Q: What is the target, and how does the starting design sit on it?

The target is small ribosomal subunit protein uS17 from Hyphomonadaceae: MPKRVMEGVVVSTKQDKTAVVRIDRTFLHPVLKKIVRRSKKYHAHDEGNVAVEGERITIRECPPRSKLKTWEVVASEGADS

The starting design is an antibody Fv: VH: QVQLQESGAEVMKPGASVKISCKATGYDEYGIRIEWVKQRPGHGLEWIGEIQLYSGNTYYNEKFKGKATFTADTSSNTAYMQLSSLTSEDSAVYYCARRALRSTYWGQGTTLTVSS VL: DIELTQSPATLSVTPGDSVSLSCRASQSISKVLHWYQQKSHESPRLLIKYGSRLESGIPSRFSGSGSGTDFTLSINSVETEDFGMYFCQQNHGFTSTFGGGTKLEIK

Backbone model:
Amino acid sequence: MPKRVMEGVVVSTKQDKTAVVRIDRTFLHPVLKKIVRRSKKYHAHDEGNVAVEGERITIRECPPRSKLKTWEVVASEGADS
Amino acid sequence: QVQLQESGAEVMKPGASVKISCKATGYDEYGIRIEWVKQRPGHGLEWIGEIQLYSGNTYYNEKFKGKATFTADTSSNTAYMQLSSLTSEDSAVYYCARRALRSTYWGQGTTLTVSS
Amino acid sequence: DIELTQSPATLSVTPGDSVSLSCRASQSISKVLHWYQQKSHESPRLLIKYGSRLESGIPSRFSGSGSGTDFTLSINSVETEDFGMYFCQQNHGFTSTFGGGTKLEIK
């Protein structure tokens, strides 16, 4: 089963092992027929502190291993899950 | 230990289309991003665009919109680039590269020759 | 699009010299800039990522610096295997660009 993933731009890495990622979405307002943009910031676990501000990254939903953090930065390179 | 294997060299006639593949091998994970890069003899590197294999999201250099189309097969971790309406200007080496947070890995290149 | 301007176009040096290569962006790209070496008939090889992070397996005579718009690749005591082309790449946001390249050649 694929895990939920989102793509966004890193806006902060100031907190240790945490990347703040802005996720944008755009839709046509059904009544006003105008383009509407919404954004939301997510705090994603970054165990290796690999995220860099300004970079587009993928974050994924974490398995239920912690009540406080539900997103993590995707490790690439075939790292074990 | 990620490896990128591109499909073999192609010789094509003007007006035809070609599909170049790039298979990622090694350990797989969500978030595999494949970039496509063009290099003509005597020229530098041109970024064509990128596909994220898991989401299917694509990002194109404006110059290549209408020329290049990206697709992917996530079950085989293979990215594809189709080049349409080929001309002699499309003769080049085409690289795929895997963008990863820790590193970038390059395929061996696919040489495309377009001749009448 | 974000343009990257590399200078000089060509550097002619003797092995043992130290050199600096410039890459300038048309707007801020934070630190999202990577440096590659490409020798004739080979795929590019990553040297420096994110402005200053040395890639594993790359000799320590290579270093990178800069952020924002001005970036530098430095080679301390050039060796004969270092001659070739050098490209910078920005990947800030959703699209990417390469610089035009700098040729490092033997004097």
């Amino acid at each position: 089963m694929p895990k939920r993933v989102m793509e966004g731009v890193v806006v902060s890495t100031k907190q240790d092992k945490t990347a703040v990622v802005r996720i944008d979405r755009t839709f046509l307002h059904p009544v006003l027929k105008k383009i509407v943009r919404r954004s939301k910031k997510y705090h994603a676990h970054d165990e290796g502190n690999v995220a860099v501000e300004g970079e587009r990254i993928t974050i994924r939903e974490c398995p239920p291993r912690s009540k406080l953090k539900t997103w993590e930065v995707v490790a690439s390179e075939g790292a074990d899950s | 230990q990620v490896q990128l294997q591109e499909s073999g060299a192609e010789v094509m006639k003007p007006g035809a289309s070609v599909k170049i593949s790039c298979k990622a091998t090694g350990y797989d994970e969500y978030g595999i991003r494949i970039e496509w890069v063009k290099q003509r003899p005597g020229h530098g590197l041109e970024w064509i665009g990128e596909i994220q294999l898991y989401s299917g999201n694509t990002y194109y250099n404006e110059k290549f919109k209408g020329k290049a189309t990206f697709t992917a097969d996530t079950s085989s971790n293979t990215a594809y680039m189709q080049l349409s309406s080929l001309t002699s200007e499309d003769s080049a080496v085409y690289y795929c590269a895997r963008r990863a947070l820790r590193s970038t890995y390059w395929g061996q290149g696919t040489t495309l020759t377009v001749s009448s | 699009d974000i343009e990257l301007t590399q200078s000089p176009a060509t550097l002619s040096v003797t092995p043992g010299d130290s050199v600096s290569l410039s890459c300038r962006a048309s707007q801020s790209i934070s630190k999202v800039l990577h440096w590659y070496q490409q020798k004739s008939h080979e795929s590019p090889r990553l040297l420096i990522k994110y402005g200053s992070r040395l890639e594993s397996g790359i000799p320590s005579r290579f270093s990178g610096s800069g952020s924002g718009t001005d970036f530098t690749l430095s080679i301390n005591s050039v060796e004969t295997e270092d001659f070739g082309m050098y490209f910078c790449q920005q990947n800030h946001g959703f699209t990417s660009t390469f610089g035009g390249g700098t040729k490092l050649e033997i004097k």

A: All structures and binding effects here are computed, not measured. Numbering runs sequentially along each chain. Binder residues carry HC (heavy chain) or LC (light chain), and unlabelled residues are the target's.

The Fv lies across several strands and their neighbouring loops. HC Glu29 and HC Glu50 form salt bridges with Arg60 and Arg56, while HC Asn57 and HC Tyr59 hydrogen-bond to Glu7. The light chain covers Val52 through Arg56 and reaches Val9.

Q: HC Arg98, in CDR-H3, only grazes Ser76, Glu77 and Gly78. What does R98Q do?

A: It outperforms the start in silico and becomes the running best. The glutamine hydrogen-bonds to Ser76, and HC Asp28 gains a salt bridge with Arg60. A shorter, neutral side chain may fit better against this loop.

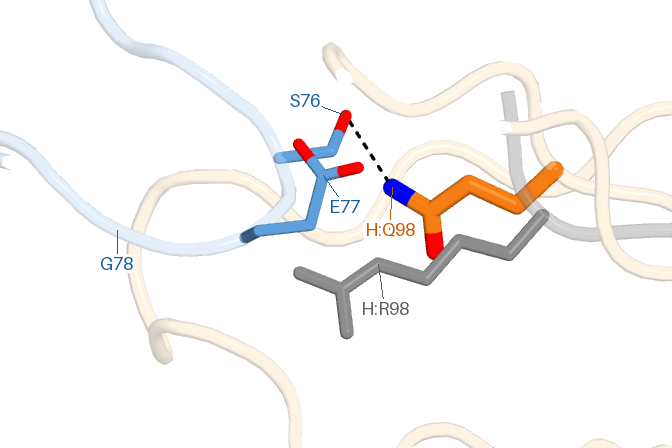
HC R98Q beside target Ser76, Glu77 and Gly78, with the old side chain gray, the new one orange and target residues blue. Dashes in these pictures mark polar contacts in a single prediction; only those that persist from model to model count as bonds in the text.

Q: HC Gln52 rests on Glu7, HC Leu101 on Val50 and Ala75, and LC Phe94 on Val9 and Arg56. What about HC Q52L and L101F with LC F94L?

A: The prediction is about level, so the running best stays. HC Leu52 still meets Glu7, and HC Phe101 additionally reaches Ile57 and Val73. LC Leu94 keeps a backbone bond to Arg56 but loses the ring's packing, so gains and losses may cancel.

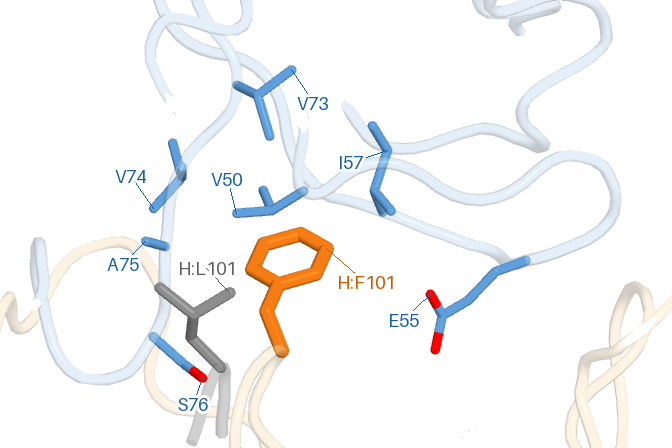
HC L101F with target Val50, Ile57, Val73 and Ala75.

Q: HC Tyr54 bonds to the Lys3 backbone and lies against Val5, while HC Gln98 bonds to Ser76. How do HC Y54M and Q98L fare?

A: They come out behind in the prediction. The methionine finds no stable contact, and the leucine merely brushes Ser76. Neither can replace the lost side-chain hydrogen bonds, so either could be responsible.

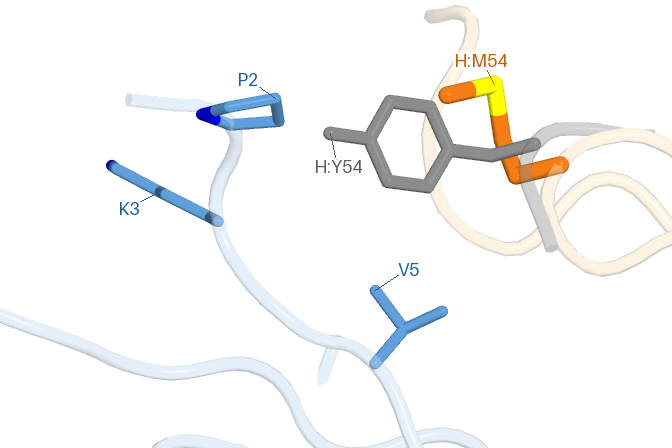
HC Y54M near target Pro2, Lys3 and Val5.

Q: LC Val32, in CDR-L1, sits against Gly54 and Glu55. What happens with V32G?

A: The predicted loss is large, and the binder can no longer be placed reliably. Glycine removes the side chain and adds flexibility, so the valine probably fills space or steadies the loop.

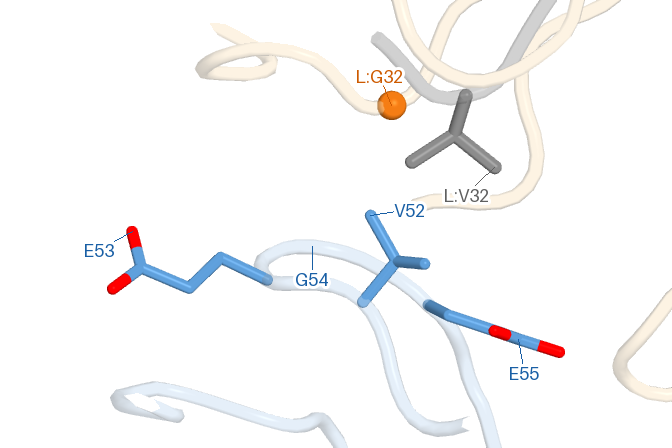
LC V32G near target Gly54 and Glu55.

Q: HC Tyr30 touches Lys3 and Arg60, and HC Ala100 touches Glu77. What follows from HC Y30T and A100G?

A: A predicted gain, and both are carried forward. HC Thr30 fits against Val5 and Arg60 and hydrogen-bonds to the latter. HC Gly100 makes little contact, but neighbouring HC Leu101 now bonds backbone to backbone with Ala75, and HC Gln52 bonds to Thr58. Smaller residues may let the loops settle closer, though neither change is tested alone.

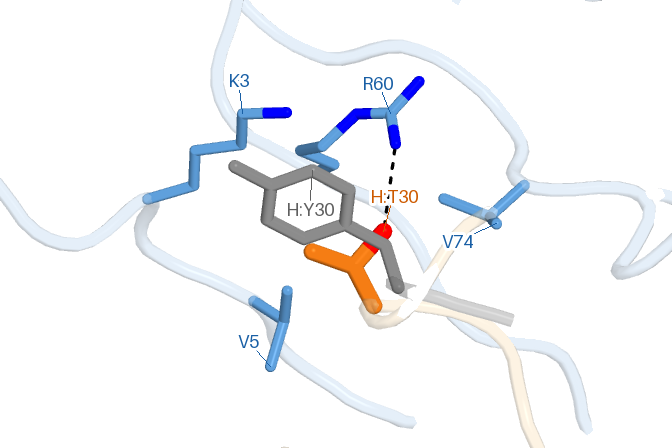
HC Y30T among target Lys3, Val5, Arg60 and Val74.

Q: HC Tyr27 skims the target's tail, LC Ser30 bonds to the Glu53 backbone, and LC Phe94 covers Val9 and Arg56. What about HC Y27Q with LC S30K and F94Y?

A: This design comes out ahead in the prediction and becomes the running best. HC Gln27 makes a backbone bond to Asp80, and LC Lys30 lies along Glu53. LC Tyr94 keeps the ring's packing and adds a hydrogen bond to Asp24. That hydroxyl plausibly helps, but the credit cannot be divided.

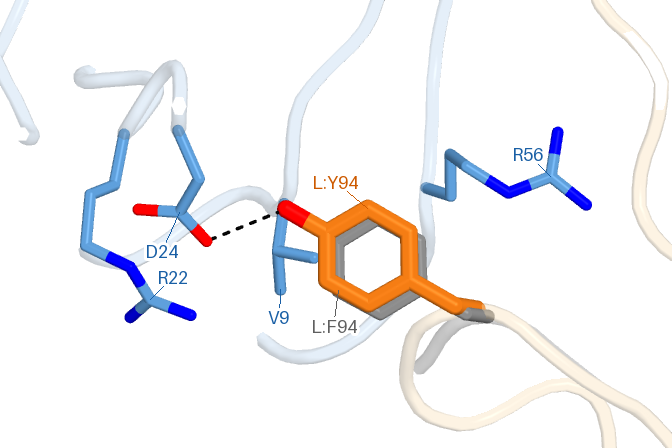
LC F94Y with target Val9, Arg22, Asp24 and Arg56.

Q: LC Lys30 leans on Glu53, and LC His92 on Gly54. What do LC K30Y and H92T do?

A: They make little predicted difference and are not kept. The tyrosine reaches Glu53 and Gly54, and the threonine still meets Gly54. These contacts seem to tolerate quite different side chains.

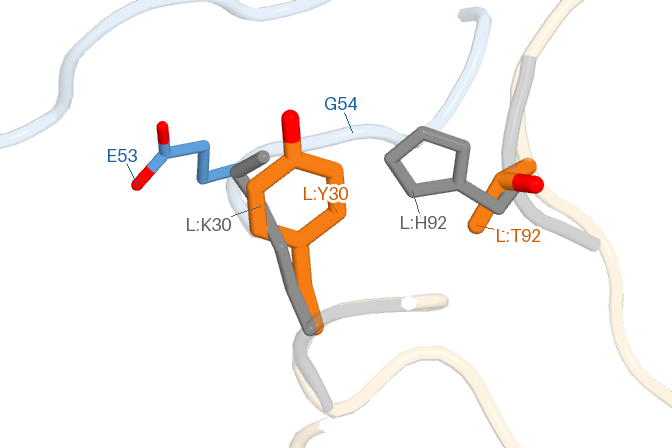
LC K30Y and H92T beside target Glu53 and Gly54.

Q: HC Thr30 holds Val5 and Arg60, and HC Ser55 bonds to Glu7. How about HC T30V and S55Y?

A: The pair underperforms in silico. The valine shifts to Val74, the tyrosine lies on Val5 and Thr58, and the bridge from HC Asp28 to Arg60 disappears. Losing the bonds that small hydroxyl side chains made to charged partners may outweigh the new packing.

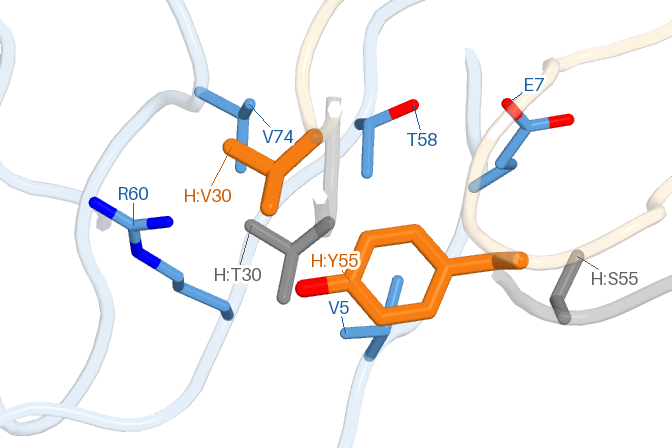
HC T30V and S55Y with target Val5, Glu7, Thr58, Arg60 and Val74.

Q: HC Gly31 bonds through its backbone to Ser76, and LC His92 touches Gly54. What comes of HC G31Y with LC H92Q?

A: The predicted effect is strongly negative. Both contacts survive, and the tyrosine adds Val5 and Val74. However, HC Thr30 and HC Asp28 lose their bonds to Arg60, where HC Glu29 steps in. The ring may crowd CDR-H1, although the glutamine could contribute.

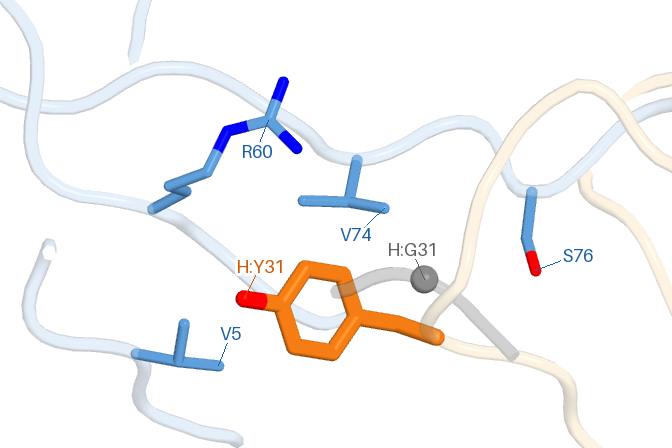
HC G31Y among target Val5, Arg60, Val74 and Ser76.

Q: What about Y54L alone, where HC Tyr54 meets Lys3 and Val5?

A: It is expected to hurt. Leucine reaches Val5 and Val74 but cannot bond to the Lys3 backbone, and HC Asp28 and HC Thr30 lose their bonds to Arg60. As with methionine, a plain hydrophobic side chain seems a poor substitute for tyrosine.

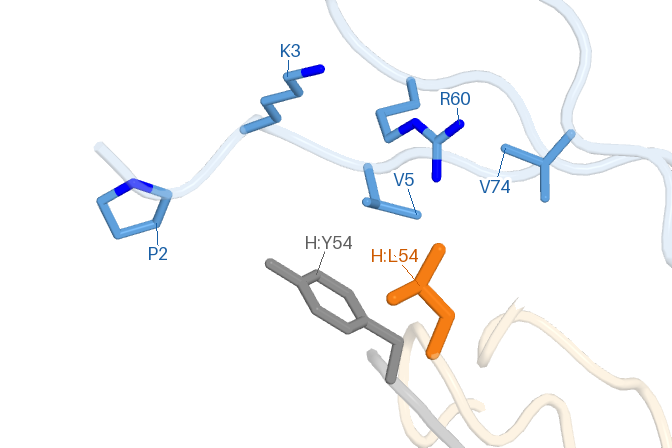
HC Y54L near target Lys3, Val5, Arg60 and Val74.

Q: HC Asp28 pairs with Arg60, HC Glu50 pairs with Arg56, and LC Tyr94 contacts Val9, Asp24 and Arg56. What do HC D28S and E50W with LC Y94V do?

A: They fall far behind in the prediction, with no dependable binding geometry. Removing the acidic partners of both arginines along with an aromatic contact is a plausible cause, but no single change can be blamed.

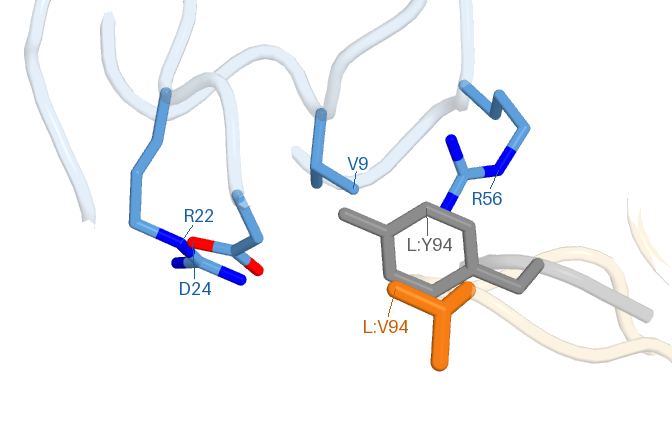
LC Y94V near target Val9, Arg22, Asp24 and Arg56.

Q: And D28Y alone, at the bridge from HC Asp28 to Arg60?

A: This is a predicted loss. The tyrosine only skims Glu77 and Gly78. HC Glu29 takes over the bridge, but HC Thr30 loses its packing and HC Tyr54 its bond to Lys3. The aspartate may help position the loop as well as supply charge.

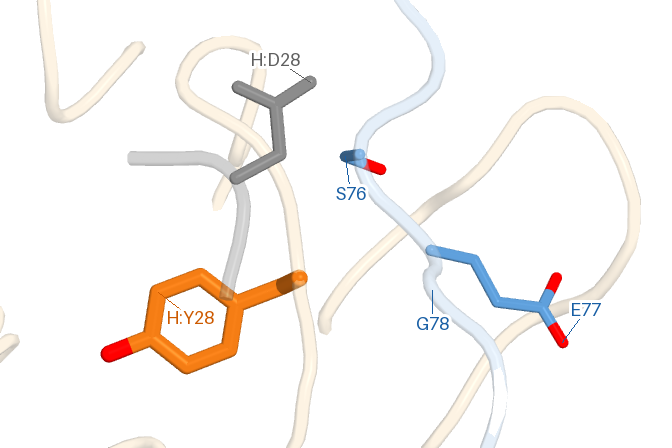
HC D28Y near target Ser76, Glu77 and Gly78, with the old binder laid onto the new pose.

Q: HC Asn57, in CDR-H2, touches and hydrogen-bonds to Glu7. How does N57R fare?

A: It underperforms in silico. Despite its opposite charge, the arginine hardly meets Glu7, perhaps because it is too long. HC Arg33 and HC Arg99 gain bridges to Glu55, while HC Thr30 and HC Tyr54 lose contacts.

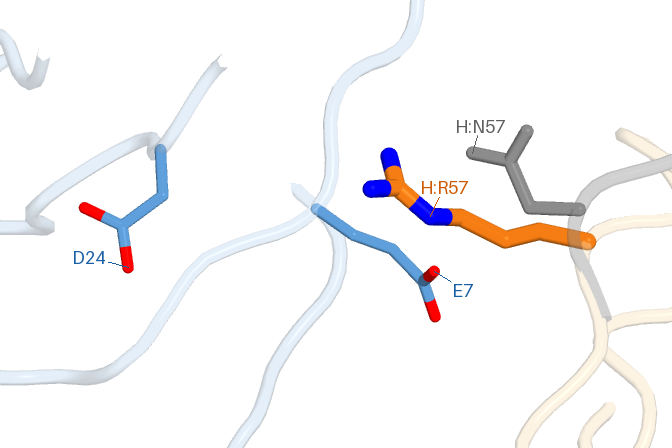
HC N57R near target Glu7 and Asp24.

Q: HC Leu101 nestles among Val50, Ile57 and Ala75, and LC Tyr50 covers Val52 and bonds to Glu55. What about HC L101R with LC Y50E?

A: Together they are expected to hurt badly. The arginine keeps Val50 and bonds to Val73 and Glu77, but leaves Ile57 and Ala75. The glutamate still touches Val52 but puts negative charge beside Glu55. Lost hydrophobic packing and repulsion could both matter.

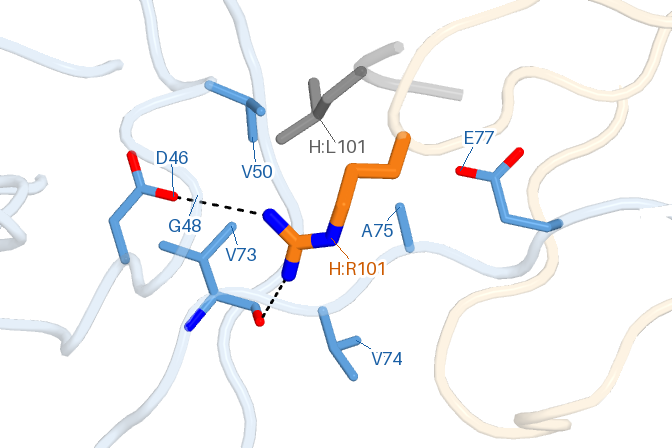
HC L101R with target Val50, Val73, Ala75 and Glu77.

Q: HC Tyr59 lies on Glu7 and Arg56 and bonds to Glu7, while LC Arg53 brushes Val50 and Val52. What do HC Y59W and LC R53K do?

A: The predicted effect is roughly neutral, so neither is kept. Tryptophan preserves the packing without the hydrogen bond, and the lysine makes no lasting contact. The aromatic surface may matter more than the hydroxyl here.

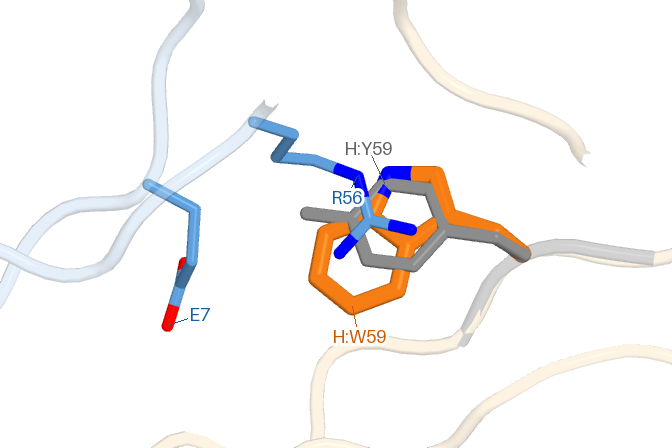
HC Y59W beside target Glu7 and Arg56.

Q: HC Tyr54 contacts Lys3 and Val5, while HC Arg99 grazes Glu55 and Ser76. How about HC Y54D and R99Q?

A: The design underperforms by a wide margin in silico. The aspartate has no stable partner, the glutamine only brushes Glu55, and the bridge from HC Asp28 to Arg60 goes. This fits the other losses at HC position 54, though R99Q may add to it.

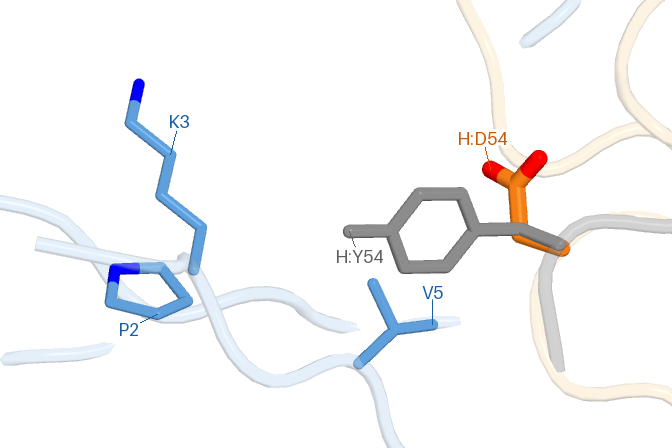
HC Y54D near target Pro2, Lys3 and Val5.

Q: HC Arg33 bonds to the Arg56 backbone, close to that residue's positive charge, and LC Lys30 touches Glu53. What follows from HC R33Y with LC K30H?

A: The prediction hardly moves, and the running best stands. The tyrosine bonds to Glu7 and Thr58, and the histidine keeps Glu53. HC Arg99 now bridges to Glu55 but nears Arg56 itself, and HC Thr30 loses packing, so the effects may balance.

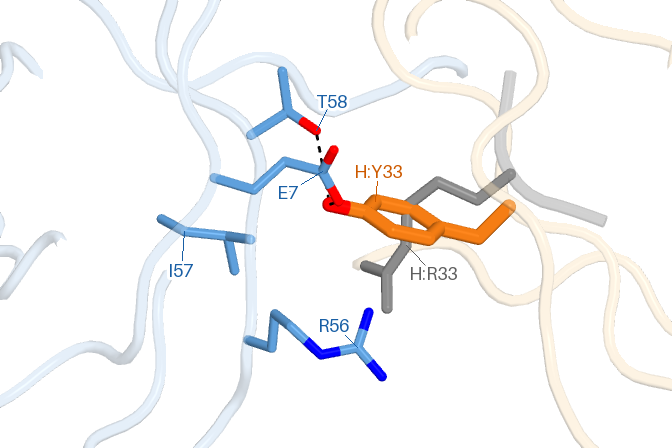
HC R33Y with target Glu7, Arg56, Ile57 and Thr58.

Q: Which design is best overall?

A: The one carrying HC Y27Q, Y30T, R98Q and A100G with LC S30K and F94Y. It comes out far ahead of the start in the prediction, with moderate confidence in the modelled interface.

Its sequence is: VH: QVQLQESGAEVMKPGASVKISCKATGQDETGIRIEWVKQRPGHGLEWIGEIQLYSGNTYYNEKFKGKATFTADTSSNTAYMQLSSLTSEDSAVYYCAQRGLRSTYWGQGTTLTVSS VL: DIELTQSPATLSVTPGDSVSLSCRASQSIKKVLHWYQQKSHESPRLLIKYGSRLESGIPSRFSGSGSGTDFTLSINSVETEDFGMYFCQQNHGYTSTFGGGTKLEIK

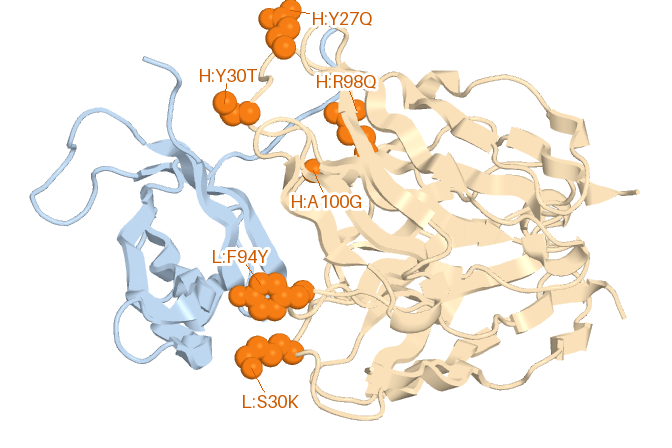
The whole final complex, with the target pale blue, the binder pale orange and side chains that differ from the start as orange spheres.

Q: What does this target want from a binder?

A: The predictions favor short polar partners for its charged strands: HC Asp28 and HC Thr30 at Arg60, and HC Ser55 and HC Asn57 at Glu7. HC Gln98 is preferred over arginine near Ser76. The best design also pairs HC Glu50 with Arg56, though that contact is never tested alone.

They favor tyrosines that both pack and hydrogen-bond at HC 54, LC 50 and LC 94, with the clearest evidence at HC 54. Hydrophobic side chains suit LC 32, against Gly54 and Glu55, and HC 101, against Val50, Ile57 and Ala75. LC 30 and HC 59 appear more tolerant.

They argue against removing LC Val32's side chain or lengthening HC Asn57 to arginine. From combined changes, they also suggest avoiding bulk at HC 31, charge at HC 101 and an acid facing Glu55.